Designing a minibinder against a Sorangium DUF309 protein

The binder in this run covers a helical surface on a DUF309 domain-containing protein from Sorangium. Aromatic and aliphatic side chains share this surface with two histidines, a pair of glutamates and several lysines and arginines. The binder has 85 residues and meets the target mainly through its second and third helices.

The target sequence: MRSPDPELDAIVQSGLEAYSAGLFFEAHERWEVGWREERHPARKAFLQGLILVAAAMHKLTRMKSPSGAVRLLRKAHARLEGVPEGMGGLKVGLLSDDVLRAASAIERRAREGETERDASVLPRMELAGEGASSAPGGARPGA

The starting binder: SLEERIAALRAIFESSKARLLRVGEENDLSPEEQGEYVDYDLRIAIMAYLLDNPDSADDNDVYDAGRAAVREVTDELVEANRRRR

Here is the predicted structure of the unmutated complex.
Amino acid sequence: MRSPDPELDAIVQSGLEAYSAGLFFEAHERWEVGWREERHPARKAFLQGLILVAAAMHKLTRMKSPSGAVRLLRKAHARLEGVPEGMGGLKVGLLSDDVLRAASAIERRAREGETERDASVLPRMELAGEGASSAPGGARPGA
Amino acid sequence: SLEERIAALRAIFESSKARLLRVGEENDLSPEEQGEYVDYDLRIAIMAYLLDNPDSADDNDVYDAGRAAVREVTDELVEANRRRR
């Protein structure tokens, strides 16, 4: 009963592709599709958290609003609290910690006069269990 | 009630109209750019509202009503931007 929903995982990965490329509006749209269809309260809360992270990063980078970004990141953290680890195939604890780290970093930089987009504040969305059961090393000649 | 949640959300959008128009004006947004800005800003407001007012029984209905209202507000502000001289 604790297995991830494969449909949820696919939706999360779809938005993650856009998120990793810095396309935060696109990531929001892709995750919103899943959020609308989702009926399970915890999975719905999880997707809502992801959407808010994307919205925060958009506020920071496109709208140049550090205070808006911080507010949305704190709301995202509140949604991610209590979400089971591994939800959507992600390391949820890492993401939750990174959301708080990003909010603090953005706040500090705004006070010190820096108000530019910085990829180093981007909350990390890492897949749970990735590379754990496969072959050792990354020997992939055609890549 | 569902009707009260929808009314509250629409009130948020009505209070935002002047701000959203000013943002378009102050940033010299084309009508297309203003449409994208308004749509996304109000969609964020829907999500923030749902977080602040949890009730999973009707969240999808509130979301659907909110998206319809976002389209209406967006169309109004984009048209206003086109008419400015």
């Amino acid at each position: 009963m604790r297995s991830p929903d494969p449909e949820l995982d696919a939706i999360v990965q779809s938005g993650l592709e856009a998120y990793s490329a810095g396309l935060f509006f696109e990531a929001h749209e892709r995750w919103e599709v899943g959020w609308r269809e989702e009926r399970h309260p915890a999975r719905k809360a999880f997707l809502q958290g992801l959407i808010l992270v994307a919205a925060a990063m958009h506020k920071l980078t496109r709208m140049k609003s550090p205070s808006g970004a911080v507010r949305l990141l704190r709301k995202a953290h509140a949604r991610l609290e209590g979400v089971p680890e591994g939800m959507g195939g992600l390391k949820v604890g890492l993401l939750s910690d990174d959301v708080l780290r990003a909010a603090s970093a953005i706040e500090r930089r705004a006070r010190e006069g820096e108000t530019e987009r910085d990829a180093s504040v981007l909350p990390r969305m890492e897949l749970a269990g990735e590379g754990a059961s496969s072959a050792p090393g990354g020997a992939r000649p055609g890549a | 009630s569902l009707e009260e949640r929808i009314a509250a959300l629409r009130a948020i959008f009505e209070s935002s109209k002047a701000r959203l128009l000013r943002v378009g004006e102050e940033n010299d947004l084309s009508p297309e750019e203003q449409g994208e800005y308004v749509d996304y800003d109000l969609r964020i407001a829907i999500m923030a509202y749902l977080l602040d007012n949890p009730d999973s029984a009707d969240d999808n209905d509130v979301y659907d009503a909110g998206r319809a209202a976002v389209r209406e507000v967006t169309d109004e502000l984009v048209e206003a931007n086109r008419r400015r001289r």

Every structure and outcome here is computed, and nothing comes from a measurement. Each trial makes one change to the working design, the best so far, and is compared with it.

The first trial changes tyrosine 63 to arginine in the binder's third helix, and predicted binding is essentially unchanged. The tyrosine hydrogen bonds to the target's Glu32 and rests against Trp35 and Arg36. Arginine forms a salt bridge with Glu32 and still reaches Trp35, but brings its positive charge close to Arg36. Attraction and repulsion may roughly cancel, and tyrosine stays.

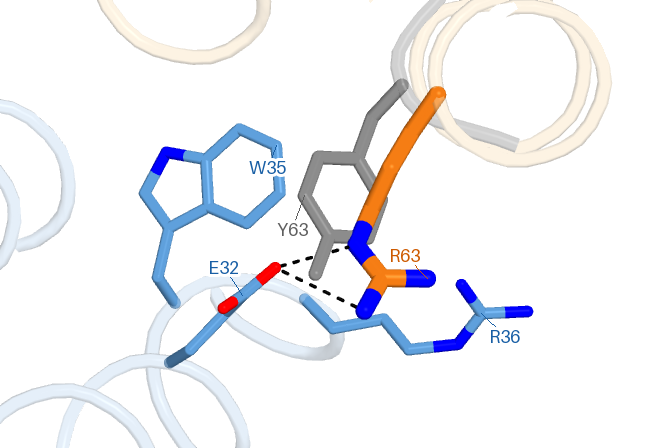
Tyrosine 63 to arginine beside the target's Glu32, Trp35 and Arg36, with the old side chain gray, the new one orange and target residues blue. Only one of the repeated predictions is pictured each time, with dashes for its possible hydrogen bonds; the description keeps to bonds found in a majority of the models.

Changing aspartate 52 to glutamate, in the second helix, is predicted to be very damaging. The aspartate has no consistent contact with the target, and glutamate only adds a methylene group, yet the variant cannot be placed reliably on the target. The contacts do not explain this, and aspartate is kept.

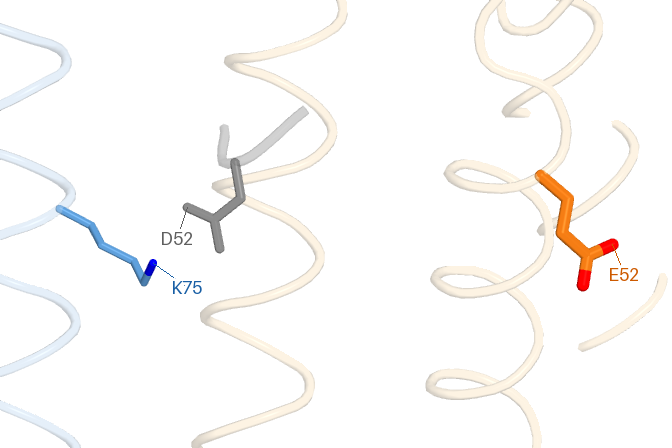
Aspartate 52 to glutamate, overlaid on the earlier pose, with the target's Lys75.

Next comes aspartate 64 to valine in the third helix, which is expected to hurt badly. The aspartate forms a salt bridge with the target's Arg36, and with valine the binding arrangement becomes uncertain. Losing the charge pair is a likely cause, though valine's branched shape is also less comfortable in a helix. The change is dropped.

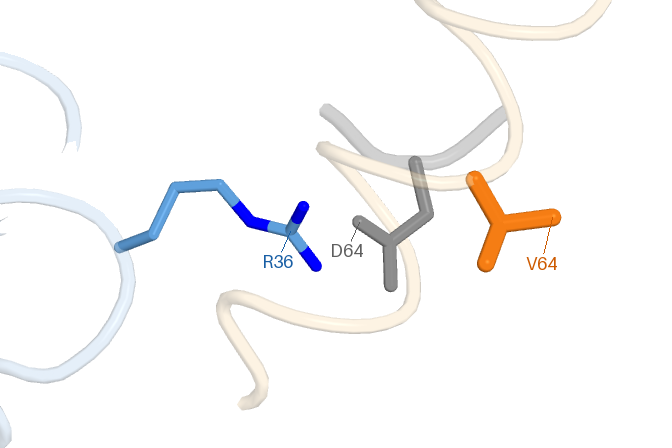
Aspartate 64 to valine, overlaid on the earlier pose, with the target's Arg36.

With tyrosine 40 changed to leucine, predicted binding is sharply reduced. This second-helix tyrosine lies against the target's Phe25, His28, Ala55 and His58 and hydrogen bonds to His28. The leucine variant yields no dependable complex, perhaps because plain hydrocarbon offers the histidines no polar partner. Tyrosine remains.

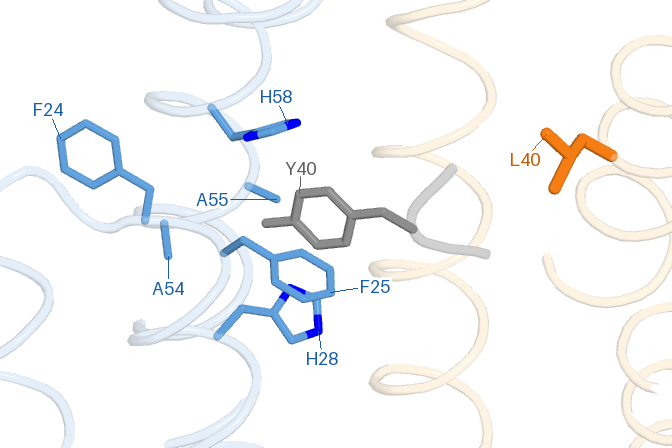
Tyrosine 40 to leucine, overlaid on the earlier pose, with the target's Phe24, Phe25, His28, Ala54, Ala55 and His58.

Asparagine 60 to phenylalanine, in the third helix, is expected to reduce affinity. The asparagine hydrogen bonds to the backbone of the target's Arg36, which a phenyl ring cannot do. That may be why the variant has no clear placement on the target, and it is set aside.

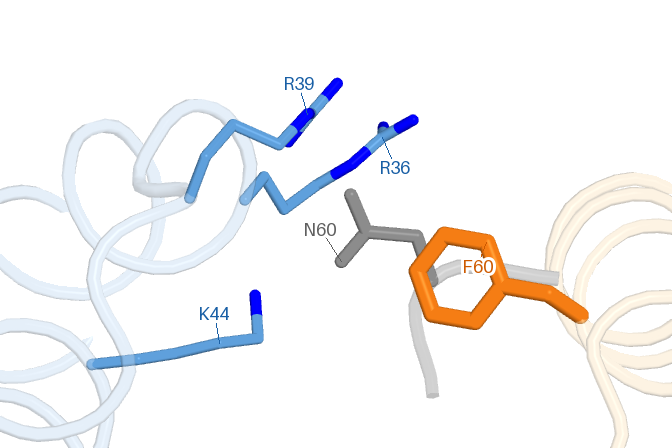
Asparagine 60 to phenylalanine, overlaid on the earlier pose, with the target's Arg36, Arg39 and Lys44.

Aspartate 39 to tryptophan, in the second helix, is expected to enhance affinity greatly. The aspartate only grazes the target's Phe25, and the tryptophan only grazes Phe25 and Glu29. Nearby, the binder's Tyr40 gives up packing against His28 and Ala55 for Met63, and its Ile44 reaches Lys59. Removing a negative charge near the target's Glu29 may help, as may the resettling, but such light contacts do not fully explain the gain. Trp39 enters the working design.

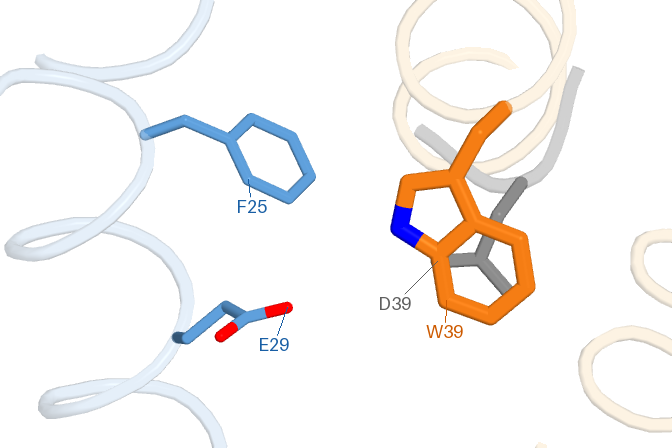
Aspartate 39 to tryptophan, with the target's Phe25 and Glu29.

The following trial changes tyrosine 40 to glutamine, and predicted binding is improved. The tyrosine by now sits against the target's Phe25, His58 and Met63. Glutamine lets go of Met63, keeps the others and adds a hydrogen bond to His58, while the binder's Met47 picks up the target's Leu52. Given the leucine result, a polar tip seems to matter more here than an aromatic ring. Gln40 is carried forward.

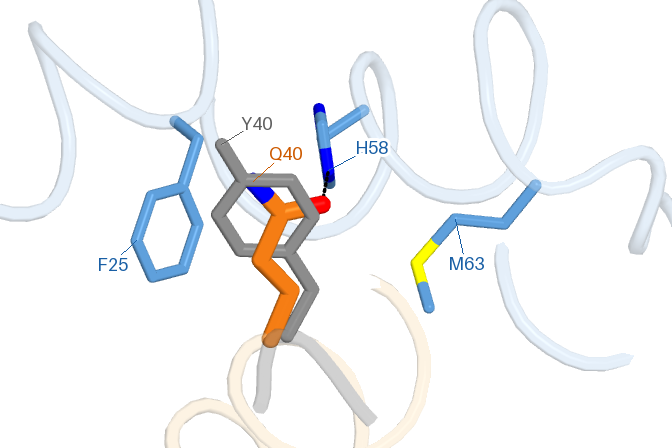
Tyrosine 40 to glutamine, with the target's Phe25, His58 and Met63.

One helical turn along, isoleucine 44 to glutamine is predicted to be severely damaging. Isoleucine nestles against the target's Ala55, Lys59 and Leu72. Glutamine lies by His28 and Ala55 and hydrogen bonds to the Ala55 backbone, but leaves Lys59 and Leu72. The binder's Met47 and Leu51 also lose contact with the target's Leu52 and Gln48, respectively. The new bond apparently cannot repay the loss of hydrophobic packing, so isoleucine stays.

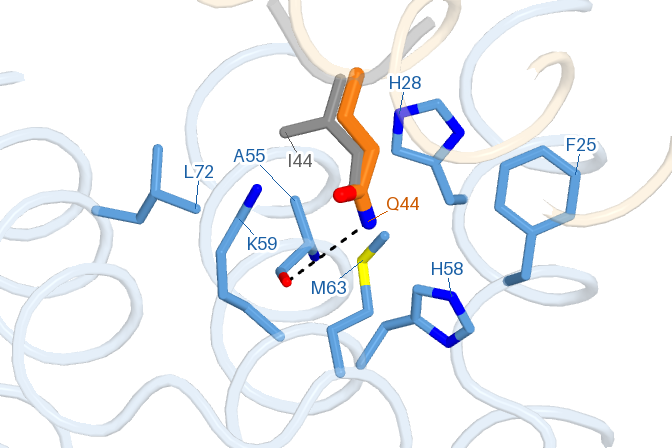
Isoleucine 44 to glutamine, with the target's Phe25, His28, Ala55, His58, Lys59, Met63 and Leu72.

Changing glutamine 40 to tryptophan is expected to hurt a great deal. The large ring touches the target's His28 and Glu29 as well as Phe25 and His58, but the hydrogen bond to His58 disappears. The binder's Trp39 and Arg43 come away from Phe25, and its Leu51 from the target's Leu52. The added bulk probably displaces these other contacts, and glutamine is retained.

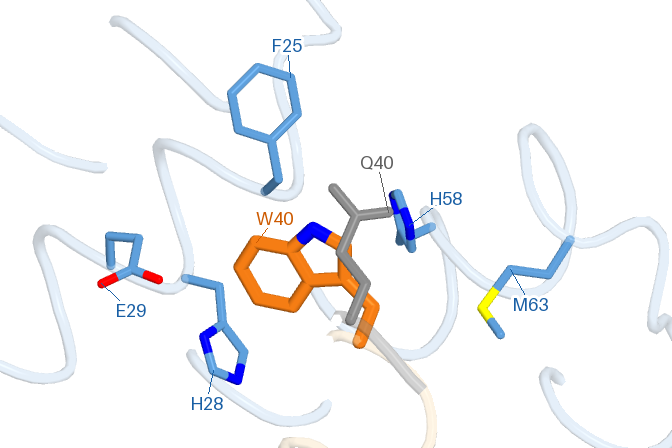
Glutamine 40 to tryptophan, with the target's Phe25, His28, Glu29, His58 and Met63.

Leucine 51 to alanine, late in the second helix, is predicted to be advantageous. Leucine touches the target's Gln48, Leu52, Lys75 and Arg79, and alanine only Arg79. However, the backbone of the binder's Met47 now hydrogen bonds to Gln48, and the binder's Ala48 and Asp52 reach Lys75, although Met47 loses the target's Leu52. A smaller side chain seems to let the helix settle closer. The working design takes Ala51.

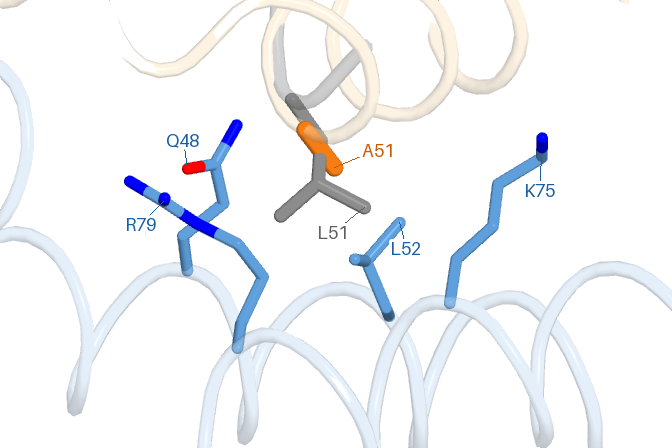
Leucine 51 to alanine, with the target's Gln48, Leu52, Lys75 and Arg79.

Tyrosine 63 to alanine leaves predicted binding about where it was. Alanine still touches the target's Trp35, but the hydrogen bond to Glu32 and the packing against Glu32 and Arg36 are gone, as is the contact between the binder's Met47 and Glu32. Together with the arginine result, this suggests the tyrosine contributes less than its contacts imply. With nothing gained, it stays.

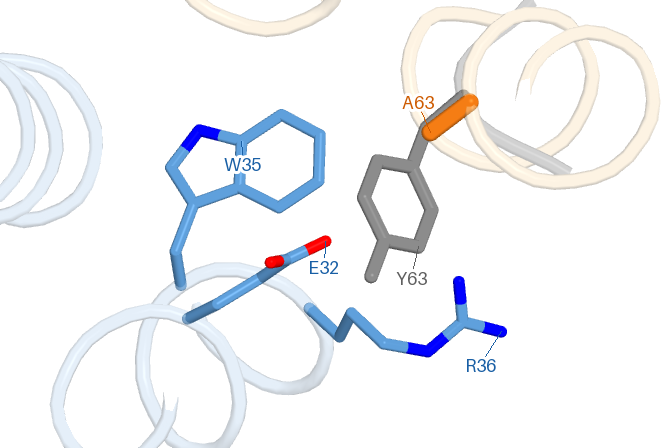
Tyrosine 63 to alanine, with the target's Glu32, Trp35 and Arg36.

Glutamine 40 to histidine is predicted to be tolerated. Histidine preserves the packing against the target's Phe25 and His58 and the hydrogen bond to His58, and also touches Met63. A medium-sized polar side chain appears to do the job in either form. The working design keeps glutamine.

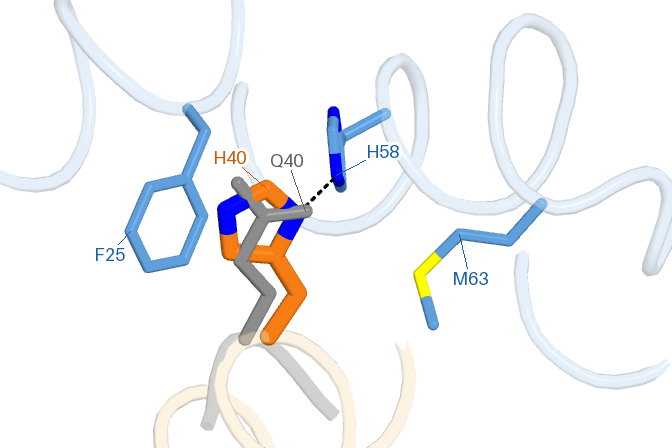
Glutamine 40 to histidine, with the target's Phe25, His58 and Met63.

When alanine 48 changes to aspartate in the second helix, predicted binding is reduced. Alanine simply rests against the target's Lys75, whereas aspartate forms salt bridges with Lys75 and Arg79 and a hydrogen bond with Gln48. But the whole binder shifts, so that its Gln40 loses the bond to His58 and its Arg43 leaves Phe25. The local gains seem to cost more at the other end of the helix, and alanine remains.

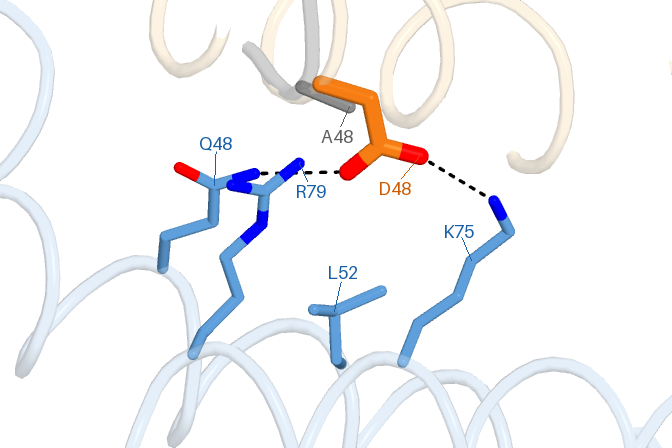
Alanine 48 to aspartate, with the old binder overlaid on the new pose, beside the target's Gln48, Leu52, Lys75 and Arg79.

Proline 54 to glutamine, in the loop after the second helix, makes no real difference to predicted binding. Proline just brushes the target's Arg79, while glutamine lies against it and forms a hydrogen bond. Such a bond at the rim may be worth little in competition with water. Proline is kept.

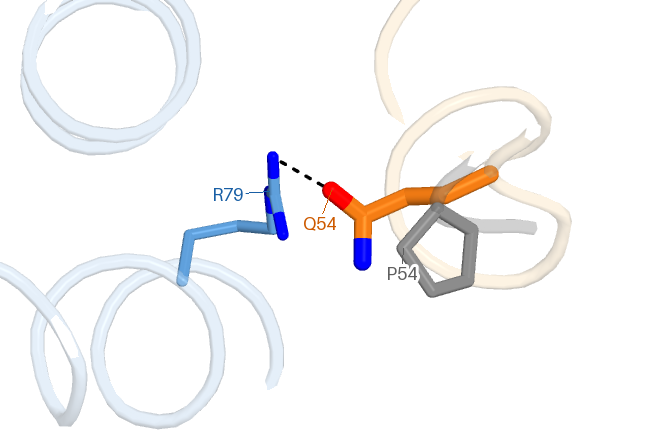
Proline 54 to glutamine, with the target's Arg79.

Alanine 51 to isoleucine is expected to hurt. Isoleucine adds the target's Gln48 and Leu52 to the existing contact with Arg79. In exchange, the binder loses the Met47 backbone bond to Gln48, and its Ala48 and Asp52 part from Lys75. These are the very contacts that arrived with alanine, supporting the idea that bulk here props the helix away. Ala51 stays.

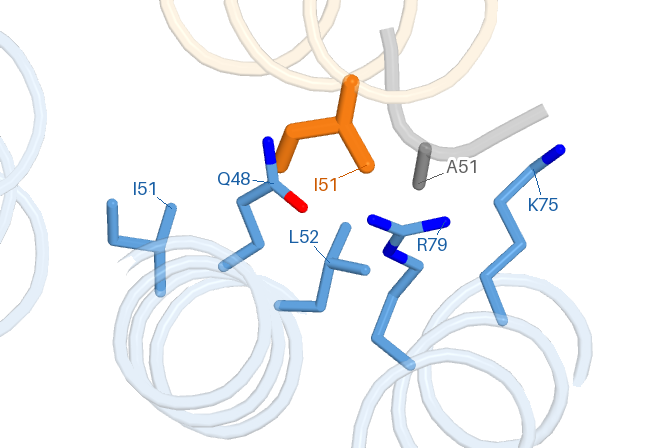
Alanine 51 to isoleucine, with the target's Gln48, Ile51, Leu52, Lys75 and Arg79.

After isoleucine 44 is changed to methionine, predicted binding is much the same. Methionine keeps the target's Ala55 and Lys59, loses Leu72, and stretches to Phe25, His28, His58 and Met63. Since similarly sized glutamine fares so poorly, hydrophobic character seems to count for more than exact shape. Isoleucine is retained.

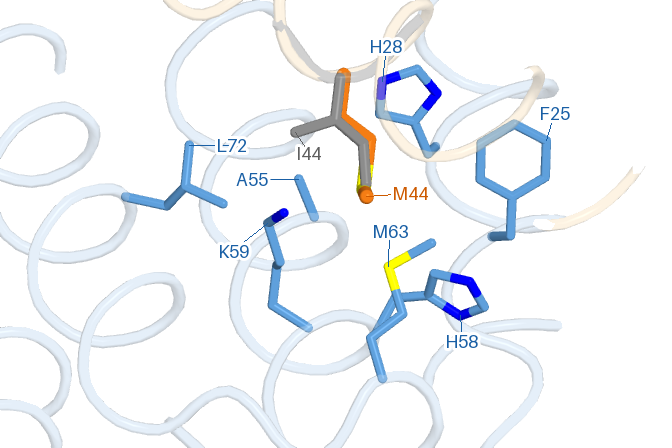
Isoleucine 44 to methionine, with the target's Phe25, His28, Ala55, His58, Lys59, Met63 and Leu72.

Aspartate 41 to lysine, in the second helix, is predicted to be tolerated. The aspartate forms a salt bridge with the target's Lys59 and touches Met63. Lysine lies against both but puts a like charge by Lys59, while the binder's Arg19 no longer sits near that residue. One repulsion may replace another, and the salt bridge appears dispensable. The change is not adopted.

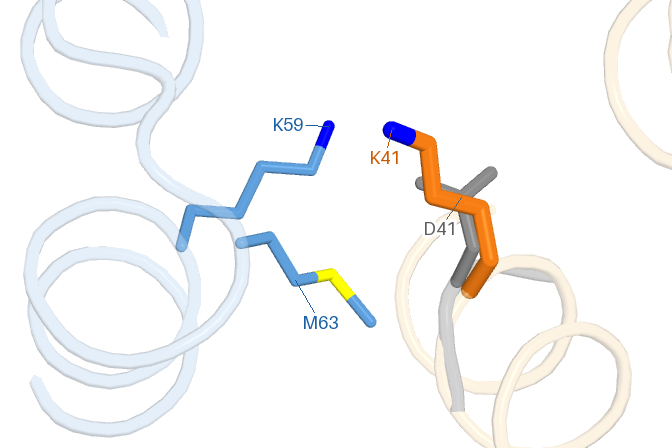
Aspartate 41 to lysine, with the target's Lys59 and Met63.

Changing leucine 50 to asparagine, also in the second helix, has a neutral effect on predicted binding. Leucine leans on the target's Trp35, while asparagine only skims Trp35 and Gln48. This hydrophobic contact seems to matter little, and leucine stays.

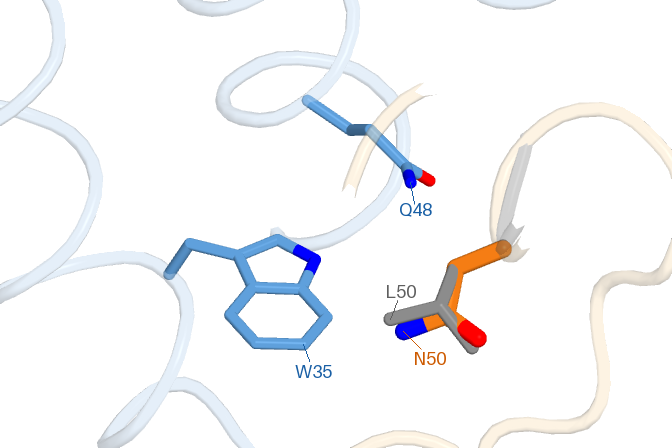
Leucine 50 to asparagine, with the target's Trp35 and Gln48.

The best design overall carries aspartate 39 to tryptophan, tyrosine 40 to glutamine and leucine 51 to alanine. Its interface is modelled with confidence, and its predicted binding is far better than that of the starting binder.

The final sequence: SLEERIAALRAIFESSKARLLRVGEENDLSPEEQGEYVWQDLRIAIMAYLADNPDSADDNDVYDAGRAAVREVTDELVEANRRRR

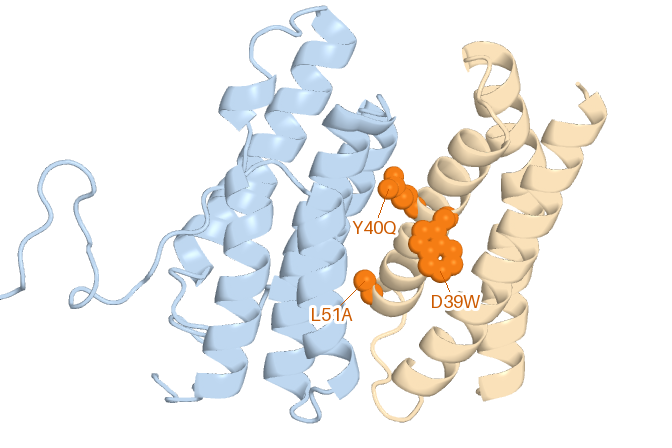
The whole final complex, with the target pale blue, the binder pale orange and the side chains that differ from the start as orange spheres.

Against this target, the predictions favor a binder whose second helix lies close to the surface. Binder position 40 does best with glutamine or histidine hydrogen bonded to the target's His58, and position 44 with isoleucine or methionine over Ala55. Tryptophan is strongly preferred to aspartate at 39, for reasons that remain unclear, and alanine is favored at 48 and 51. In the third helix, the predictions favor keeping Asn60 and Asp64 to hold the target's Arg36 by its backbone and its charge. The binder's Arg43 pairs with Glu29 and Glu32, and its Met47 lies against Trp35, Gln48 and Ile51, though neither is tested. Binder positions 41, 50, 54 and 63 accept the changes tried.

The predictions disfavor leucine or tryptophan at 40, glutamine at 44, aspartate at 48, bulk at 51, glutamate at 52, phenylalanine at 60 and valine at 64. Above all, they argue against adding contacts at one position when doing so loosens the fit of the rest of the helix.